# Edits to an antibody Fv designed against a DUF7352 domain-containing protein

The target was a DUF7352 domain-containing protein from *Deinococcus* sp. Leaf326.

Target sequence: MTPDPHHIQKYQLLVESSLAIPLSPQAEVIFVSITGPQHTPTIWVRVDRADLTPRVQRAFVLVRNGMPFPSSAQYRGTIAGPFRGPDGNFATRHVVEWPR

Starting Fv, numbered sequentially along each chain: VH: EVQLQESGPSLVKPSQTLSLTCSVTGDSIELKYWSWIRKFPGNKLEYMGYITLFDYAEYHPSLKSRISITRDTSKNQHYLQLSSVTTEDTATYYCANGLLDYWGEGTLVTVSA VL: DIVLTQSPATLSVTPGDSVSLSCRASQSVYANLHWYQQKSHESPRLLIKYANQLESGIPSRFSGSGSGTDFTLSINSVETEDFGMYFCQQALSDIKTFGGGTKLEIK

Computed backbone of the complex, before any changes:
Amino acid sequence: MTPDPHHIQKYQLLVESSLAIPLSPQAEVIFVSITGPQHTPTIWVRVDRADLTPRVQRAFVLVRNGMPFPSSAQYRGTIAGPFRGPDGNFATRHVVEWPR
Amino acid sequence: EVQLQESGPSLVKPSQTLSLTCSVTGDSIELKYWSWIRKFPGNKLEYMGYITLFDYAEYHPSLKSRISITRDTSKNQHYLQLSSVTTEDTATYYCANGLLDYWGEGTLVTVSA
Amino acid sequence: DIVLTQSPATLSVTPGDSVSLSCRASQSVYANLHWYQQKSHESPRLLIKYANQLESGIPSRFSGSGSGTDFTLSINSVETEDFGMYFCQQALSDIKTFGGGTKLEIK
């Protein structure tokens, strides 16, 4: 039995938004990084073409060091720059999926 | 369309606390970033800080000891408090979203005896 | 702190002229540089985001270029409604900073 092919989709995260992305609950965030000349935070999601599970709204938030988030939220990865914190030092951003 | 409107007193005495309200319509404030900016006489703009999820706020380092940005999501409002004001705090105060593509009309606050 | 230096401070032009406004950052902001217009008694208006992306509803005579530390706002054939203040703003830091502004005024 030949497995169905997966493919990877990318989604840029909006700075002002916790906009939900319609994704299968089965879709897996596999990588977080930056893209483009703006250095935009981006997630890469593995999807299965055969997955017919109804899509749900999945929200992704950039969390700074010291910023609180719900205990039920799921960590998805860390982006190590080139961001600057409020003191002007290099800072990380953590991609956290908000609970539904 | 997001709309923002500042409100509060136009005159504040030195050493008092300046308190302003930003009312937001056309979007919920709960899961987004909301900013305060001021413009001094002479056209200098200063980003004061922001508030976001779980009432997390960050401030300009020069203001950190006397600024507070808070919010009330049930009223869809966020607030600026600046304590121990002096005449150097006389400015037009703006609220804006996180990207600074939506701005309020601005409100002139004069600090004078 | 990322300091933005705008030049010239004042630019006196006749409608129909083409002009360029400069913004220099004290360190690289990559493409995280925005341009605003502010006319008298109005709030700032976003013109260009991310160095070169024209905001929806802004006339095509406005354009932006540059990356890193040196950025330019260009106005091709200035119109009478274009007079006012122009500010650059960096968005690389959590605490944004603005340039000192360029006043575009009628000659």

Every structure and outcome described here was predicted by computation, and none was measured.

## Light chain Y to Q at position 50

The first candidate, Y to Q at light position 50, was disfavored by the calculation. In CDR-L2, light Y50 had rested against target Q38, whereas the glutamine variant could not be placed reliably. The ring probably offered a broad surface that a flexible amide lacked. The starting Fv remained the working design.

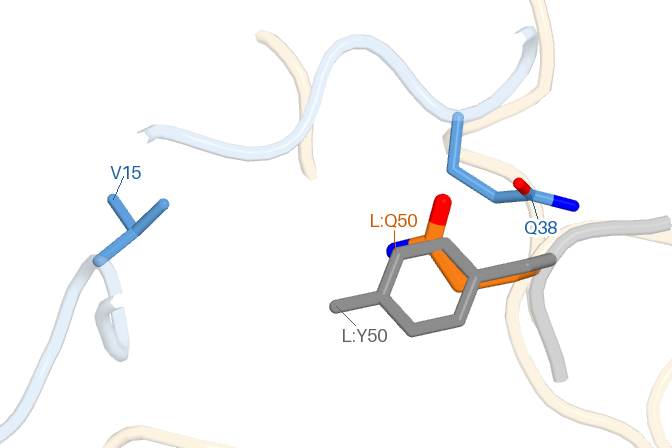
Y to Q at light position 50, with the old side chain in gray, the new one in orange, and target V15 and Q38 in blue. Each close-up shows one of several predicted models, with close polar atoms joined by dashes; the text counts only contacts that most of the models share.

## Light chain D to Q at position 94

The calculation strongly disfavored D to Q at light position 94. This CDR-L3 aspartate had formed salt bridges with target R64 and R93, a backbone hydrogen bond with target R84, and contacts with target G85 and P86. With glutamine, no dependable pose emerged, suggesting that this arginine-rich patch needed a negative partner.

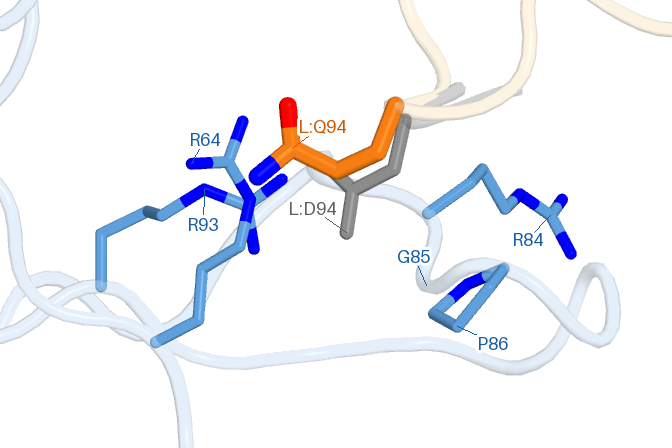
D to Q at light position 94, laid onto the earlier design's pose, near target R64, R84 and R93.

## Light chain L to Q at position 92 and S to G at position 93

Combining L to Q at light position 92 with S to G at light position 93 was neither favored nor disfavored, and the pair was not kept. In CDR-L3, light L92 had lain against target P82 and R84, sharing a backbone hydrogen bond with the latter. Glutamine instead bonded to the backbone of target P82. Light position 93 still only grazed target R84, and heavy L53 gained contact with target L19. Gains and losses may have balanced.

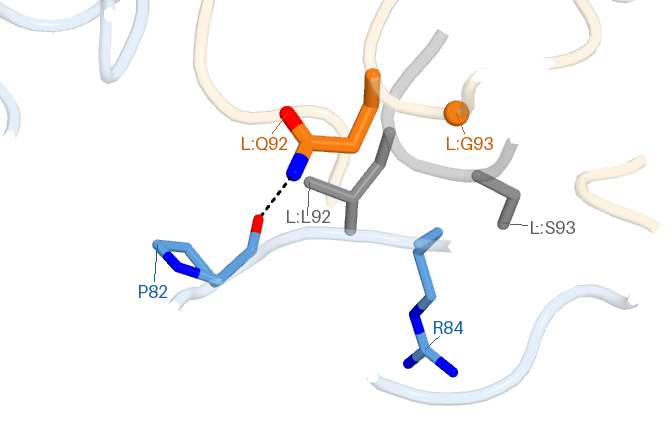
L to Q at light position 92 and S to G at light position 93, beside target P82 and R84.

## Light chain Y to Q at position 30

Y to Q at light position 30 was heavily disfavored. The CDR-L1 tyrosine had leaned on target H39 and P82, and without it the placement of the Fv became uncertain. Histidine and proline both pack well against aromatic faces, which glutamine presumably could not imitate.

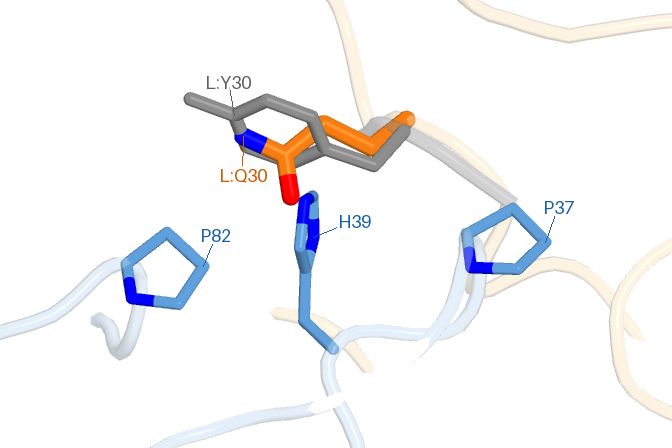
Y to Q at light position 30, with target P37, H39 and P82.

## Heavy chain L to G at position 99

The calculation favored L to G at heavy position 99, and this candidate became the working design. Both residues at this CDR-H3 site merely brushed target V15 and E16. Elsewhere, heavy L31 gained a backbone hydrogen bond with target L19, and heavy Y33 and L53 settled against that same leucine. Target R64 lost its hydrogen bond from heavy Y33 and its packing with light D94. Glycine's small size or backbone freedom may have let the heavy chain fit more closely around target L19.

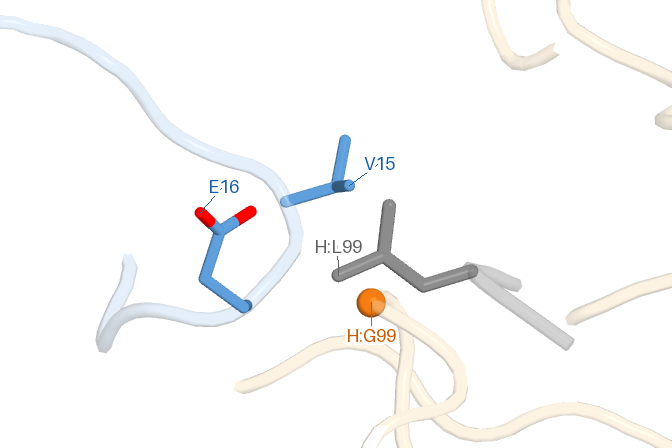
L to G at heavy position 99, near target V15 and E16.

## Light chain Y to R at position 30

A candidate carrying Y to R at light position 30 was strongly disfavored. Tyrosine's packing against target H39 and P82 gave way to a complex with no trustworthy pose. Arginine and glutamine both lack a ring, so length and hydrogen bonding appeared to be poor substitutes for a broad packing surface.

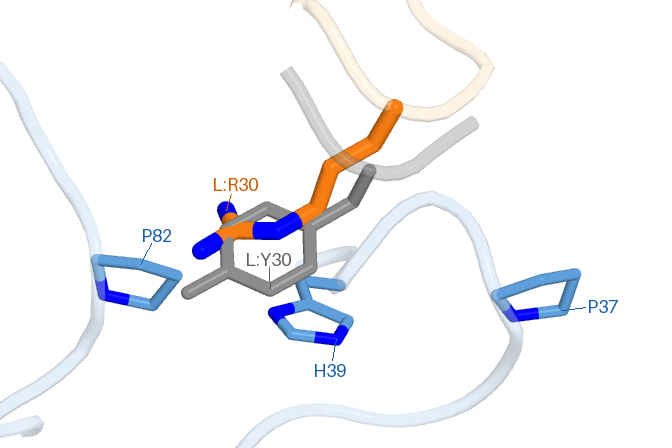
Y to R at light position 30, alongside target P37, H39 and P82.

## Heavy chain G to S at position 99

G to S at heavy position 99 was disfavored by the calculation. Serine only grazed target E16, while heavy Y33 gained packing and light K96 a salt bridge with that glutamate. However, the backbone hydrogen bonds from heavy L31 to target L19 and from light A31 to target P37 disappeared, as did a hydrogen bond from heavy Y56 to target R64. Even a small side chain seemed to alter how the Fv sat.

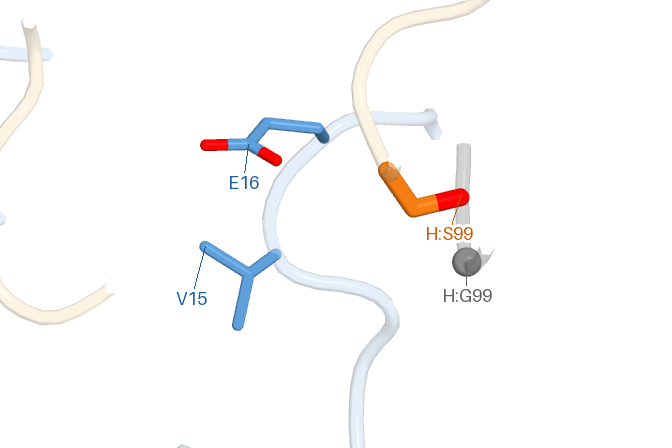
G to S at heavy position 99, with target V15 and E16.

## Heavy chain Y to W at position 33

The calculation disfavored Y to W at heavy position 33. In CDR-H1, tyrosine had covered target L19, whereas tryptophan lay against target E16 and R64. Target L19 also lost its backbone bond with heavy L31 and its contact with heavy L53. The larger ring probably disturbed this hydrophobic cluster, and a new salt bridge between light K96 and target E16 apparently did not compensate.

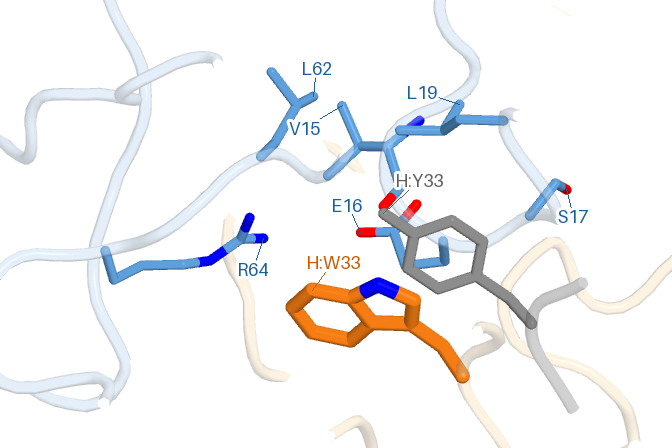
Y to W at heavy position 33, among target E16, L19 and R64.

## Heavy chain K to S at position 32 and light chain Y to L at position 30

Together, K to S at heavy position 32 and Y to L at light position 30 were disfavored by a wide margin. In CDR-H1, lysine's contact with target S18 was replaced by a serine hydrogen bond to the backbone of target S17. Light L30 still touched target H39 and P82. Backbone bonds formed with target E16 and R84, but those with target L19 and P37 were lost. The penalty could not be assigned to either edit alone.

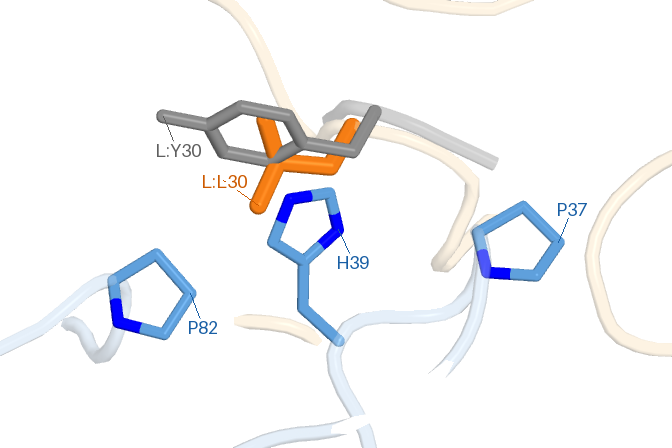
Y to L at light position 30, beside target P37, H39 and P82.

## Light chain N to Y at position 32

N to Y at light position 32 was disfavored. The CDR-L1 asparagine had touched target Q38 and hydrogen-bonded to its backbone. Tyrosine bonded to the backbone of target H39 and reached target P41, P82 and F83, but the pose shifted, and heavy L31 and Y33 lost their hold on target L19. The bulkier residue seemed to gain local contacts at the heavy chain's expense.

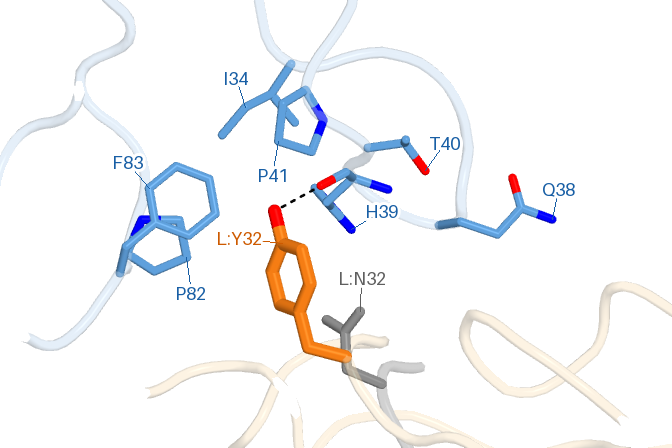
N to Y at light position 32, with target Q38, H39, P41, P82 and F83.

## Heavy chain G to A at position 99

The calculation disfavored the candidate with G to A at heavy position 99. Like glycine, alanine scarcely met target E16. Hydrogen bonds appeared at target R64 and R84, yet heavy L31, Y33 and L53 all lost the interactions with target L19 that had arrived with glycine. A methyl group was apparently enough to undo that arrangement.

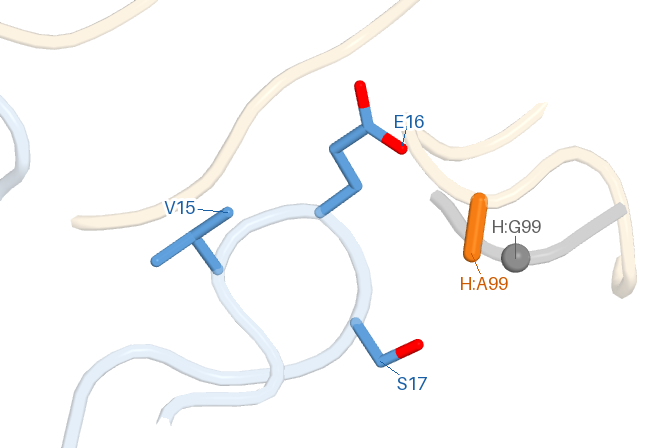
G to A at heavy position 99, near target V15, E16 and S17.

## Heavy chain G to Q at position 99

With G to Q at heavy position 99, the candidate was again disfavored. Glutamine made only glancing contact with target L14, V15 and E16. The backbone bond of heavy L31 slipped from target L19 to S18, its partner in the starting Fv, and heavy Y33 left target L19. This strengthened the inference that the position was best without a side chain.

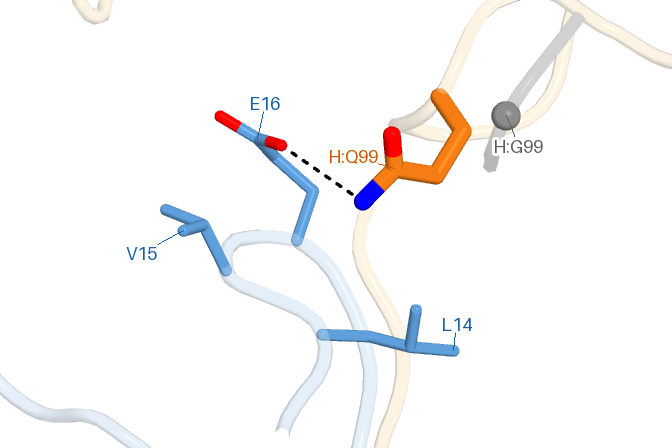
G to Q at heavy position 99, with target L14, V15 and E16.

## Light chain S to A at position 93

S to A at light position 93 was favored by the calculation and entered the working design. Serine and alanine both lay against target R84, and the contacts did not explain the gain. One possibility was that a methyl group suited the aliphatic stem of the arginine, or the shape of CDR-L3, better than a hydroxyl-bearing side chain.

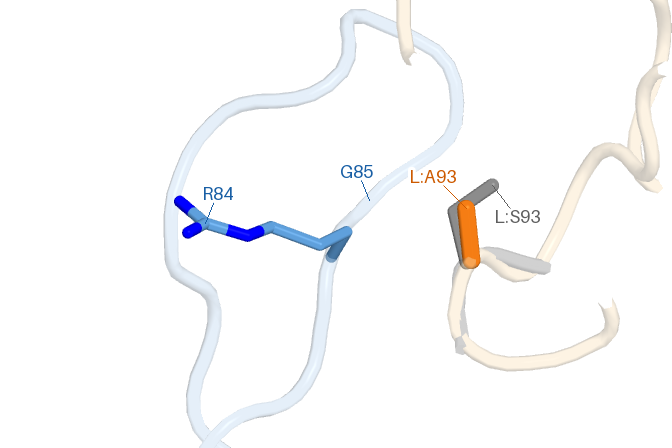
S to A at light position 93, beside target R84 and G85.

## Heavy chain F to D at position 54 and A to P at position 57

F to D at heavy position 54, paired with A to P at heavy position 57, was favored, and both CDR-H2 edits were carried forward. Phenylalanine had contacted target F69, P70 and W98, while aspartate sat against target V61 and W98. Alanine had hardly reached target M67, whereas the proline backbone accepted a hydrogen bond from target R64. That arginine also gained a bond to the backbone of heavy Y56 and packing with heavy E58. Proline may have stiffened the loop in a useful shape, but neither edit was tested alone.

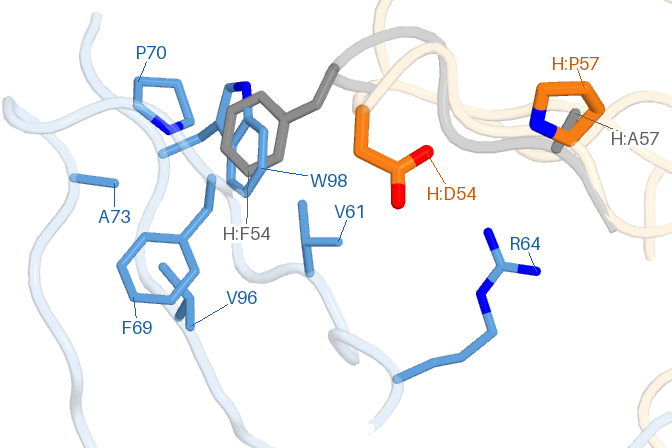
F to D at heavy position 54 and A to P at heavy position 57, with target V61, R64, F69, P70 and W98.

## Light chain A to F at position 31

The calculation sharply disfavored A to F at light position 31. The CDR-L1 alanine had fitted against target P37 and Q38. Phenylalanine kept only the proline contact, and light Y50 lost its packing with target E16. There was probably too little room for a large ring beside this target loop.

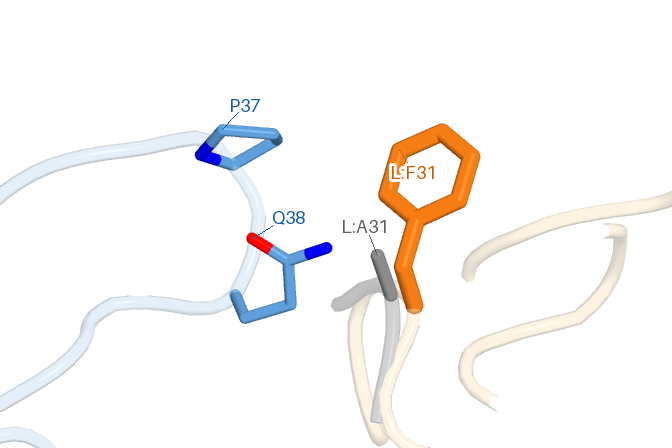
A to F at light position 31, next to target P37 and Q38.

## Light chain D to N at position 94

D to N at light position 94 was strongly disfavored. Aspartate had held a salt bridge with target R93 and a backbone bond with target R84. Asparagine, in a shifted pose, bonded to the backbone of target R55 and Q57, while heavy E58 left target P86 and light Q27 lost its bond to target R84. Since asparagine nearly matches aspartate in shape, this result and the earlier one with glutamine pointed to charge as the important property.

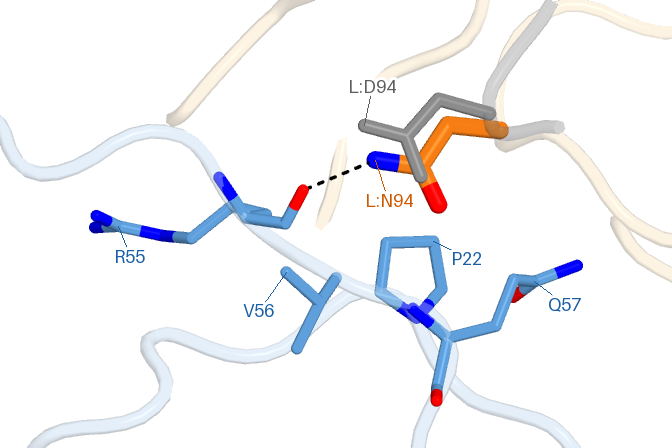
D to N at light position 94, with the old binder laid onto the new pose, near target R55, V56 and Q57.

## Heavy chain N to L at position 97

The candidate with N to L at heavy position 97 was heavily disfavored. The CDR-H3 asparagine had just skimmed target E16, and leucine made no consistent contact. Heavy Y33 moved from target L19 to E16, and the backbone bond of heavy L31 returned to target S18. The effect was probably indirect, with the polar asparagine supporting the neighboring loops.

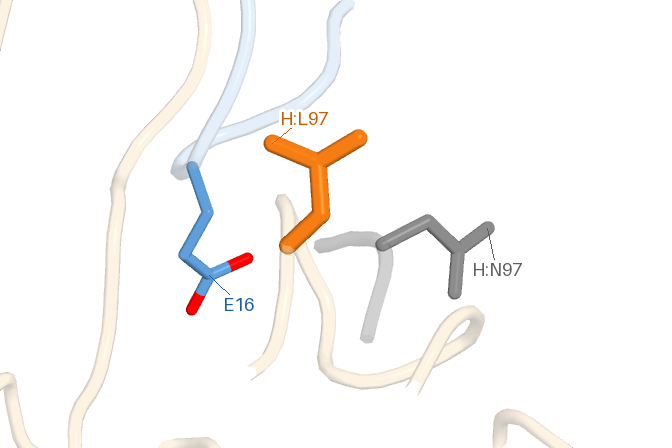
N to L at heavy position 97, near target E16.

## The final design and the target's preferences

The best design combined F to D at position 54, A to P at position 57 and L to G at position 99 in the heavy chain with S to A at position 93 in the light chain. The calculation strongly favored it over the starting Fv, and its interface was predicted with confidence.

Final Fv: VH: EVQLQESGPSLVKPSQTLSLTCSVTGDSIELKYWSWIRKFPGNKLEYMGYITLDDYPEYHPSLKSRISITRDTSKNQHYLQLSSVTTEDTATYYCANGGLDYWGEGTLVTVSA VL: DIVLTQSPATLSVTPGDSVSLSCRASQSVYANLHWYQQKSHESPRLLIKYANQLESGIPSRFSGSGSGTDFTLSINSVETEDFGMYFCQQALADIKTFGGGTKLEIK

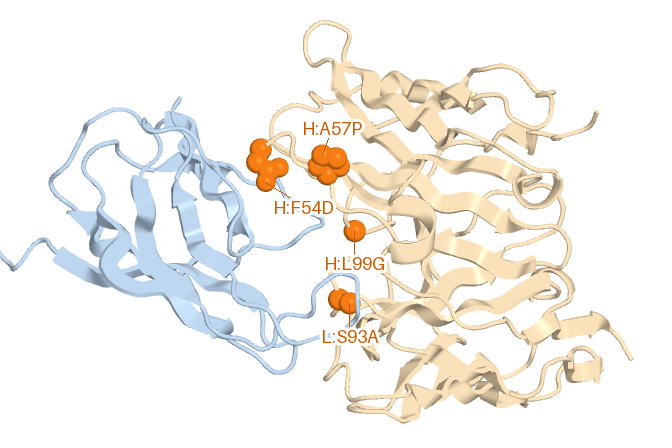
The whole final complex, with the target in pale blue, the binder in pale orange, and side chains that differ from the start as orange spheres.

In the light chain, the predictions favored a negative charge at position 94 facing target R93, tyrosine at position 30 against target H39 and P82, and tyrosine at position 50 against target E16 and Q38. Compact residues suited the neighboring sites, with light A31 and N32 at target Q38 and light A93 at target R84.

In the heavy chain, they favored L31, Y33 and L53 gathered around target L19, apparently supported by heavy G99 and N97, which themselves hardly met the target. Heavy D54 and P57 were favored as a pair, in a loop that offered target R64 backbone hydrogen bonds and a salt bridge from heavy E58.

The predictions argued against neutralizing light D94, replacing light Y30 or Y50 with flexible polar residues, enlarging light A31, light N32 or heavy Y33, placing leucine at heavy position 97, and adding a side chain at heavy position 99. Every candidate that lost the backbone bond between heavy L31 and target L19 was disfavored, whatever contacts it gained elsewhere.